The target is a copper amine oxidase-like N-terminal domain-containing protein from an Omnitrophica bacterium, possibly just one domain of it.

Target sequence: MAVGSFVTAVLTPNPVYYTYGPGETVYIEGDTIILNNDQQVPVQTYVEQTATIADSAPEVDPEQVEWMPLGVFALVDDEDPDPTQVVQLTVSKEGILAGMYQNTTTDTTVPLEGMVEPETGKAVFKPAEKDYPLVETGLYNLIEDNAQALVFYDADTVQEKTLVRLDQPEDEEGVEGQ

Starting binder sequence: MSINEFGKELQKELGLDEDSKVVKYLKDGNYVSFFVILYKVIEKIKDDEKREKFIKKYRKLNEEWLEKILKQ

Predicted starting complex, target first:
Amino acid sequence: MAVGSFVTAVLTPNPVYYTYGPGETVYIEGDTIILNNDQQVPVQTYVEQTATIADSAPEVDPEQVEWMPLGVFALVDDEDPDPTQVVQLTVSKEGILAGMYQNTTTDTTVPLEGMVEPETGKAVFKPAEKDYPLVETGLYNLIEDNAQALVFYDADTVQEKTLVRLDQPEDEEGVEGQ
Amino acid sequence: MSINEFGKELQKELGLDEDSKVVKYLKDGNYVSFFVILYKVIEKIKDDEKREKFIKKYRKLNEEWLEKILKQ
């Protein structure tokens, strides 16, 4: 089953892609977040609400839940496209996120936890047992090749980044499978 | 050691049956969910020496797989 069909059929039927910047879905201007070029929210309130989404994930026995892969992504910014930070993500039908962060140069491995908010399609994750870095994006962003994201390093420090898909489905079908 | 050989070794060591989600991910080639969920299973091993043995094997195999992904 393709990830896009799983997302649409199971989690949320309404595609919401999160884009960041002036006039976009989420815009950070000073200490204020502007949502959809309309509603304004203090950054610290926004961060608390975002963290609450990640923390809302229920504790589950990972063997009792069905996990569908979202993929393998490099976490990059505009100035440095080298994929030294790699994120693997999977999601349950209940919207529970699990993943693994690795730094390819240091052999660092850190488990990730989070949640998808069903009403908005917002996907939020962070290192297990830590408050930060807190990563926000859209579930529908994550089924594309490039997913814009926000990374909060604390309540006052935020960066726009991109999750760039690294895994490509290599069809075993070959030519004949079409 | 291949991912499939490691998975079979872990299945044997932990007594995982054919209905285990981790075993299913391996058989289905869902390596993303396999590695992510496998780490959670290994973390629950109570025997410190056994847990550390599997963590070392896990890290080596996961890195090798990711290197293949990075190279395409």

Every structure and every verdict on binding here is computed, and none comes from an experiment.

E63K, in the binder's helix 4, leaves predicted binding about where it was. The glutamate sits near a like charge, target D107, and lysine turns that into a salt bridge. The chemistry looks favorable, but exposed charge pairs often gain little because water screens them. The starting design remains the template.

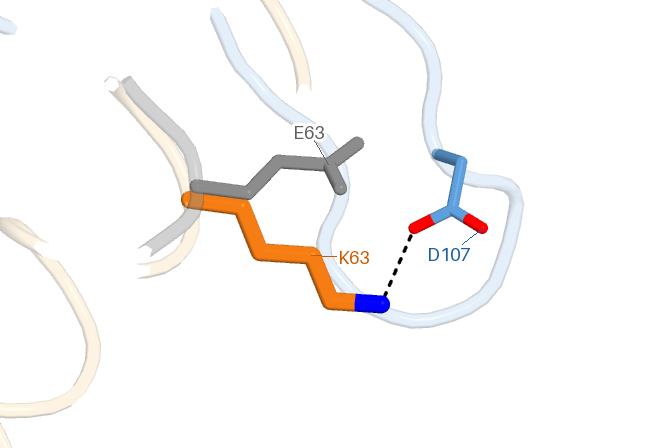
E63K beside target D107, with the old side chain in gray, the new one in orange and target residues in blue. In every panel, a dashed line is a polar contact in that particular model; only those that persist from model to model count as bonds in the text.

V32S is predicted to diminish binding sharply. In helix 3, the binder's valine rests against target P69, G71 and Q88, whereas serine only grazes them. Proline and glycine offer a surface that a nonpolar group can cover closely, so the small, polar serine probably leaves it underfilled. New contacts from binder I69 and L70 don't compensate, and the valine stays.

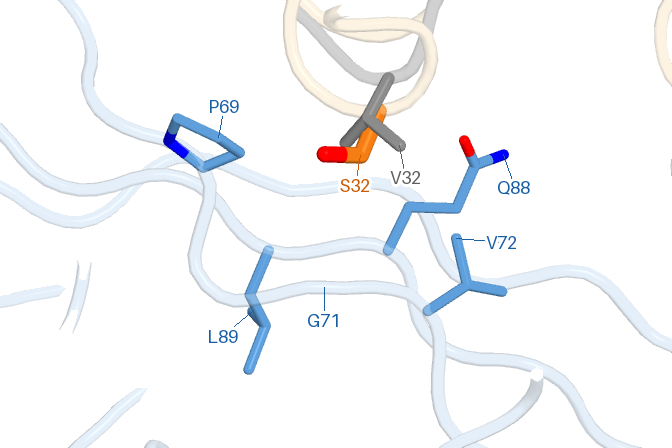
V32S among target P69, G71, V72, Q88 and L89.

With S2T, the variant comes out ahead in the prediction. Neither serine nor threonine keeps a lasting hold on the target from the binder's N-terminal loop, so the contacts don't explain the gain. This variant becomes the template.

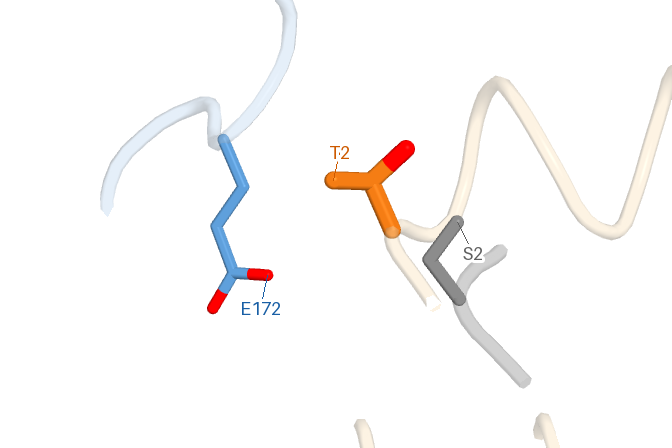
S2T and target E172, with the old binder laid onto the new pose.

Together, S33N, R59K and Q72N are predicted to boost binding. In helix 3, asparagine keeps the serine's hydrogen bond to target T90, adds one to the backbone of W67, and lies against W67 and P69. An amide can both donate and accept hydrogen bonds, which may suit it to bridging this spot. In helix 4, K59 settles onto target T109, which arginine only skimmed, and the binder's terminal N72 bonds to the backbone of target D167. Meanwhile, binder Y25 and N30 let go of target W67 and P69. No edit can be credited alone, and all three enter the template.

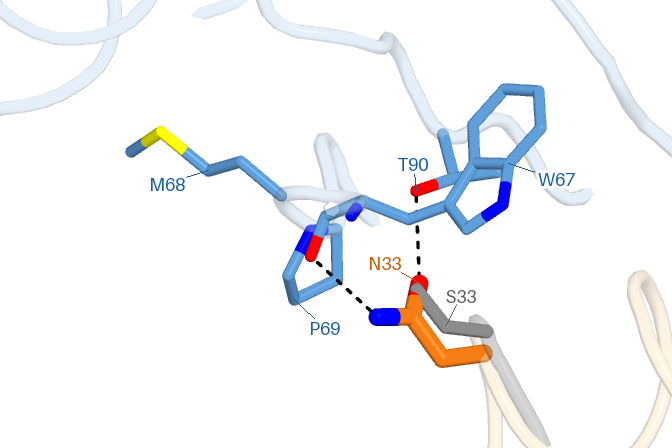
S33N with target W67, M68, P69 and T90.

The combination W65Y, I69V and N72Q makes little difference to the prediction. In helix 4, tyrosine gives up the tryptophan's contact with target V72 and Q88, but hydrogen-bonds to Q168 and touches P169. Valine meets the same target residues as isoleucine, V72, L166 and P169, while the terminal glutamine moves the backbone hydrogen bond from target D167 to Q168. These may be roughly even trades, and the template is unchanged.

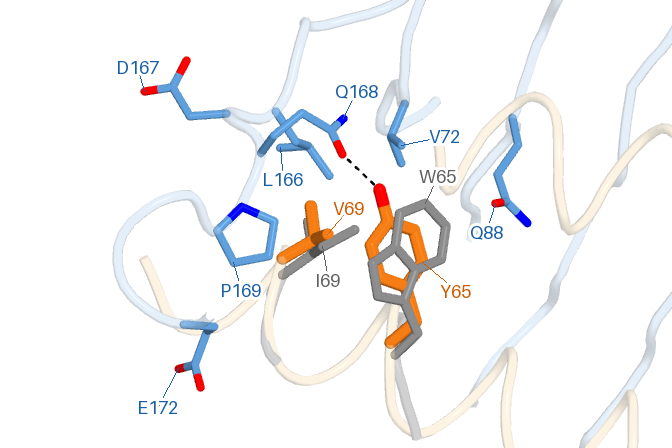
I69V and W65Y near target V72, Q88, L166, Q168 and P169.

A variant carrying N4K, S20M and N62F comes out far behind in the prediction. K4, in helix 1, has no regular partner on the target, and the loop residue M20 leans on target E63 where serine made a hydrogen bond. In helix 4, phenylalanine lies against target Q88, M100 and T109 but cannot keep the asparagine's hydrogen bond to Q88. Binder I69 and N72 also lose their hold on target V72 and D167. A bulky ring replacing a polar partner for Q88 is a plausible cause, though it isn't isolated. None of the edits is kept.

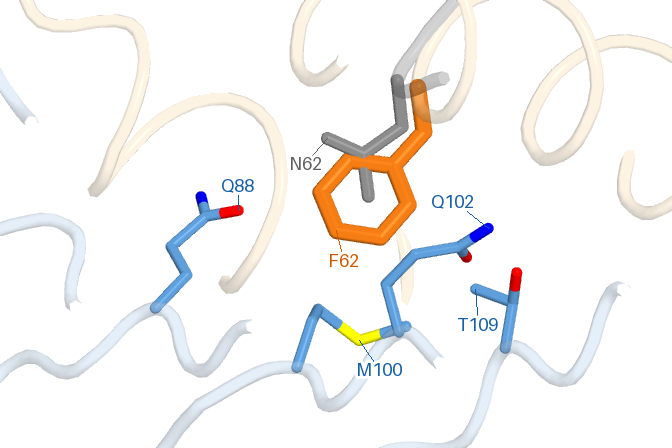
N62F with target Q88, M100, Q102 and T109.

S20E, V22R and L66F are predicted to diminish binding greatly. Binder S20 and the backbone of V22, in helix 2, both hydrogen-bond to target E63, and neither replacement stays in contact. The binder sits differently, and its K21 loses a backbone bond to that glutamate too. Placing an acid at position 20, beside an acidic target residue, could be part of the trouble. In helix 4, F66 adds target V72 and Q88 to the leucine's V86 and Q102, but the set is dropped.

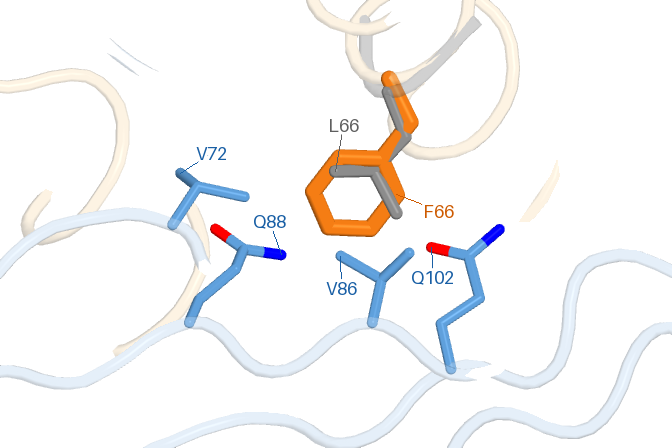
L66F against target V72, V86, Q88 and Q102.

Pairing K21L with E63N neither boosts nor diminishes predicted binding appreciably. Leucine in helix 2 preserves the backbone hydrogen bond to target E63, which needs no particular side chain, although the contact with target V65 and the neighboring bond from binder V22 go. Asparagine at binder position 63 removes the like charge near target D107. As with lysine there, nothing is gained, which suggests the repulsion costs little. The template stands.

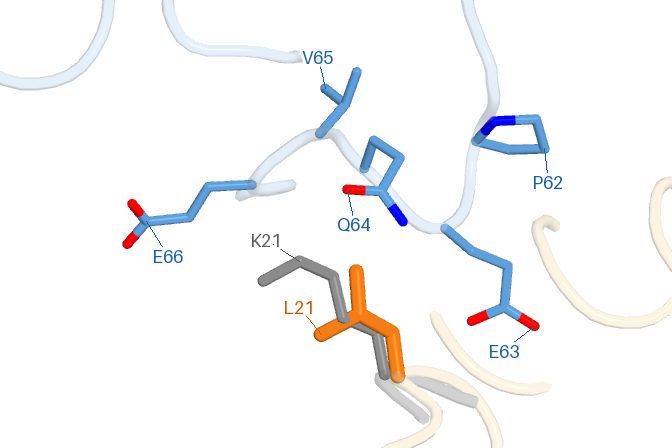
K21L alongside target P62, E63, Q64, V65 and E66.

V32D, K68R and I69V put the variant behind in the prediction. Aspartate hydrogen-bonds to target Q168 but abandons the valine's seat on P69 and G71. In helix 4, R68 is as marginal a contact as the lysine was, and V69 no longer reaches target V72. Since I69V appeared earlier in a neutral variant and serine at position 32 did badly alone, the aspartate is the likeliest cause. The edits are discarded.

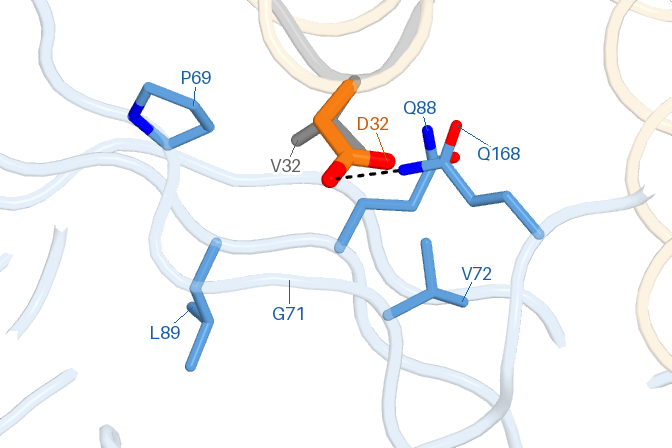
V32D near target P69, G71, Q88 and Q168.

For V32L with L66I, the prediction is about level with the template. Leucine still covers target P69 and G71 and extends to T90, while isoleucine keeps target V86 and Q102 and adds Q88. Set beside the serine and aspartate variants, this suggests that position 32 needs nonpolar bulk more than valine's exact shape. Neither edit is carried forward.

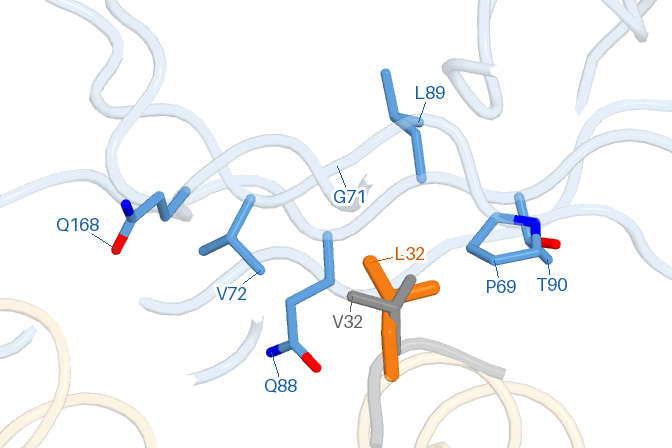
V32L with target P69, G71, Q88 and T90.

K44R has no real effect on predicted binding. Both side chains reach from helix 3 to lie against target P62, and arginine adds a salt bridge to D61. Once again a new charge pair brings no clear benefit, so the template keeps its lysine.

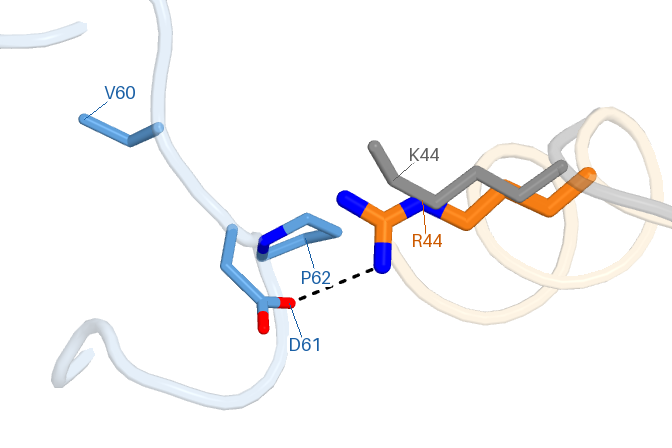
K44R beside target V60, D61 and P62.

With Y31Q, Y39A and I69R, the design falls far behind in the prediction. Helix 3 loses two aromatic rings: Q31 lacks the tyrosine's hydrogen bond to the backbone of target E173, and A39 is too short to cover target M100 and P111. R69 still meets target V72 and L166, but brings a charge to a greasy patch. Binder V22 and N72 lose their hydrogen bonds as well. Any of these changes could contribute, and the template is retained.

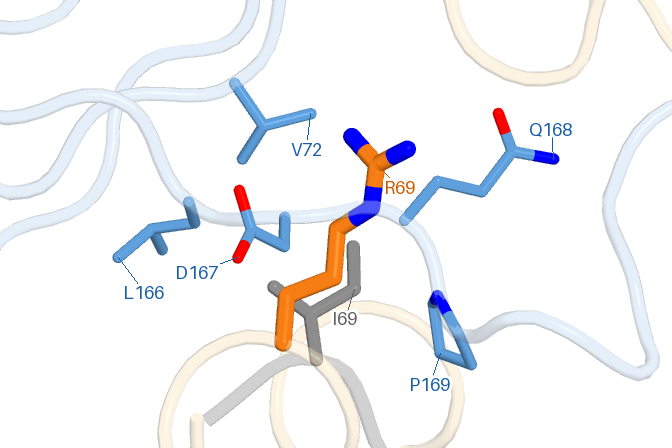
I69R among target V72, L166, D167, Q168 and P169.

N62L plus N72I is predicted to diminish binding by a wide margin. Leucine touches target Q102 but cannot hydrogen-bond to Q88, and the terminal isoleucine loses the link to target D167. Binder V36 also comes away from target Q88, and binder V22 from target E63. Both variants with a hydrophobic residue at position 62 do badly, which points to a need for a polar partner for Q88, although both also lose the D167 bond. The asparagines stay.

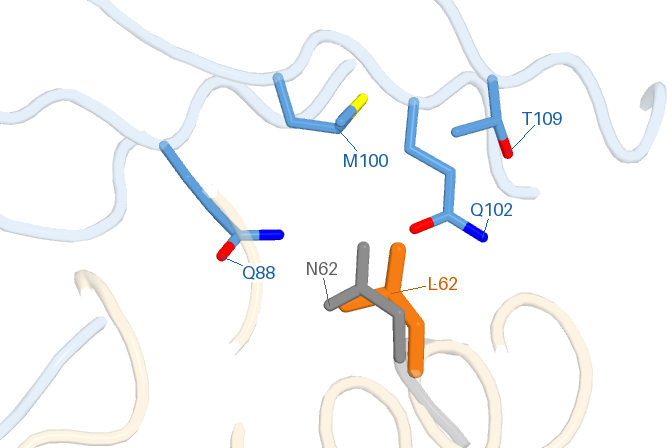
N62L with target Q88, M100, Q102 and T109.

Changing helix 3 by N33Y and I37L leaves the variant far behind in the prediction. Tyrosine hydrogen-bonds to the backbone of target W67 and M68 but gives up T90. Leucine keeps target P62 yet misses W67, which the isoleucine also covered. Farther off, binder K21 gains polar contacts while I69 and N72 lose target V72 and D167. The ring may be too large to let the helix seat as before, but its effect can't be separated from the leucine's. Both are left out.

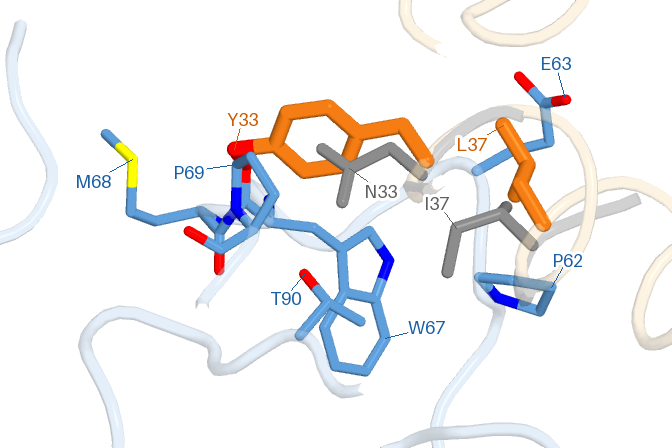
N33Y and I37L near target P62, W67, M68, P69 and T90.

F35Y and V36L, also in helix 3, are predicted to diminish binding. Position 35 hardly meets the target with either ring. Binder V36 fits against target Q88, T90, A98 and G99, while leucine trades A98 for L89 and M100. Alanine and glycine let a helix approach closely, so a longer side chain may crowd the spot. The template doesn't change.

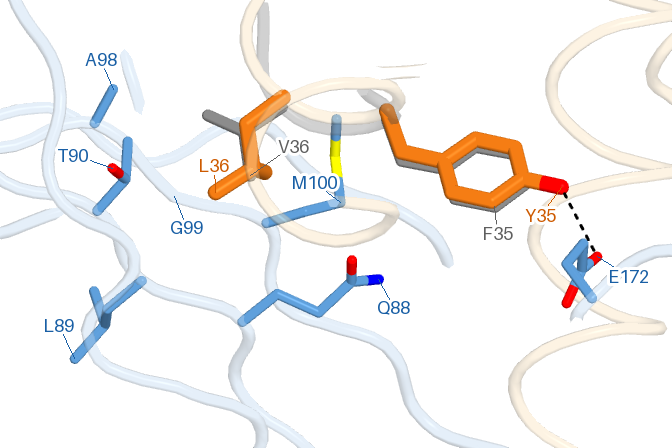
V36L and F35Y by target Q88, L89, T90, A98, G99 and M100.

The prediction puts N33R with L66M far behind. Arginine keeps the hydrogen bond to the backbone of target W67 and spreads over M68, but it lies against T90 without bonding to it. Methionine widens the contact at position 66 to target V72 and Q88, and binder N72 loses its bond to target D167. The tyrosine variant also lacked the T90 bond, so a compact polar residue seems to suit position 33, though neither large residue is tested alone. These edits are not kept.

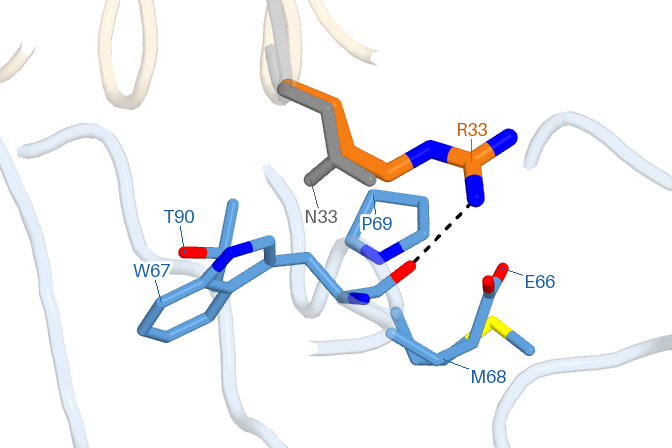
N33R with target E66, W67, M68, P69 and T90.

F6K and S20M jointly are predicted to boost binding. Position 6, in helix 1, stays clear of the target before and after. M20 exchanges the serine's hydrogen bond for side-chain packing against target E63, and binder K21 now hydrogen-bonds to the backbone of target V65 instead of just resting on that residue. The same changes appeared in the poorly scoring variant with N4K and N62F, so they don't clearly explain the gain, and S20M is unlikely to have caused that earlier loss alone. Both edits join the template.

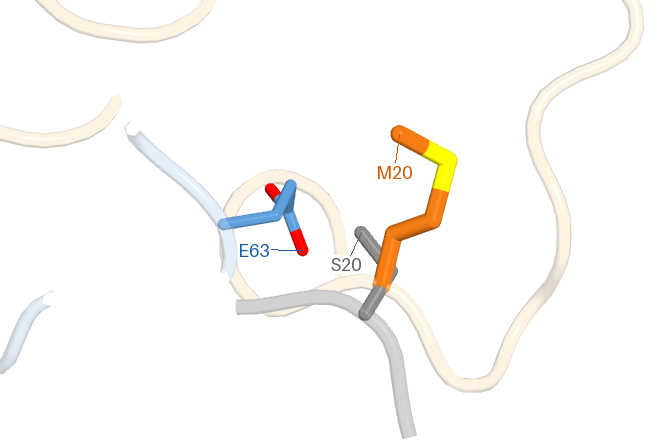
S20M next to target E63.

K8V, D28P and K59R come out far behind in the prediction, with no reliable placement of the binder on the target. Binder K8 and D28, in helices 1 and 2, had no lasting target contacts, while K59 rested on target T109. Arginine occupied position 59 in the starting design, so it is an unlikely sole cause. Proline lacks a backbone NH and may disrupt helix 2, but no contacts are available to check that. The template is kept.

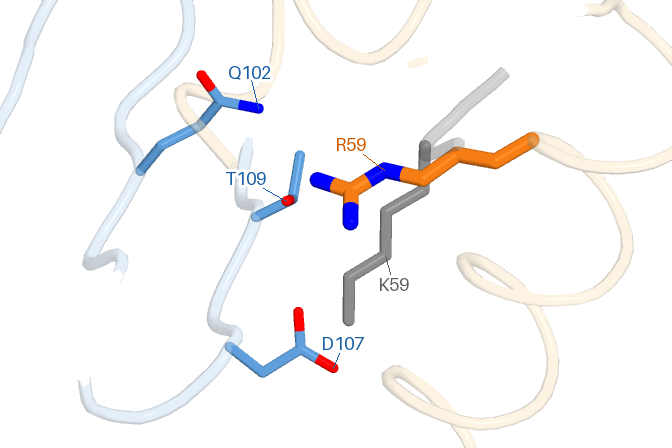
K59R near target Q102, D107 and T109, with the variant laid onto the earlier design's pose.

The best design overall carries S2T, F6K, S20M, S33N, R59K and Q72N. It comes out far ahead of the start in the prediction, and its interface is modelled with confidence.

Final binder sequence: MTINEKGKELQKELGLDEDMKVVKYLKDGNYVNFFVILYKVIEKIKDDEKREKFIKKYKKLNEEWLEKILKN

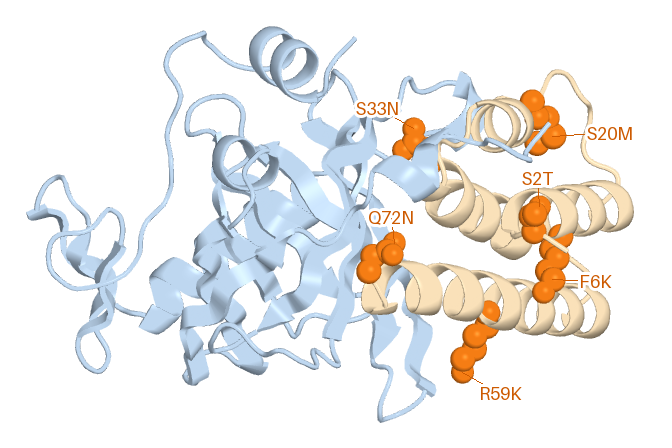
The whole final complex, with the target in pale blue, the binder in pale orange and side chains that differ from the start as orange spheres.

The predictions favor a binder that lays helices 3 and 4 across the target's strands, with nonpolar side chains of fitting size. The clearest case is position 32, where valine or leucine covers target P69 and G71. Evidence from combined edits also supports a compact valine at 36 over target A98 and G99, isoleucine at 37 against target P62 and W67, and tyrosine at 39 on target M100 and P111. In helix 4, an aromatic residue at 65 and aliphatic ones at 66 and 69 suit the region around target V72, Q102 and L166.

Among polar contacts, the predictions favor asparagine at 33, bridging target T90 and the W67 backbone, and asparagine at 62, bonding to target Q88 and Q102. The backbone of binder residues 21 and 22 holds target E63, with methionine at 20 alongside. They disfavor polar residues at 32 and, less certainly, large residues at 33, hydrophobic ones at 62, an acid at 20 and proline in helix 2. Extra salt bridges to target D61 or D107 bring no predicted gain.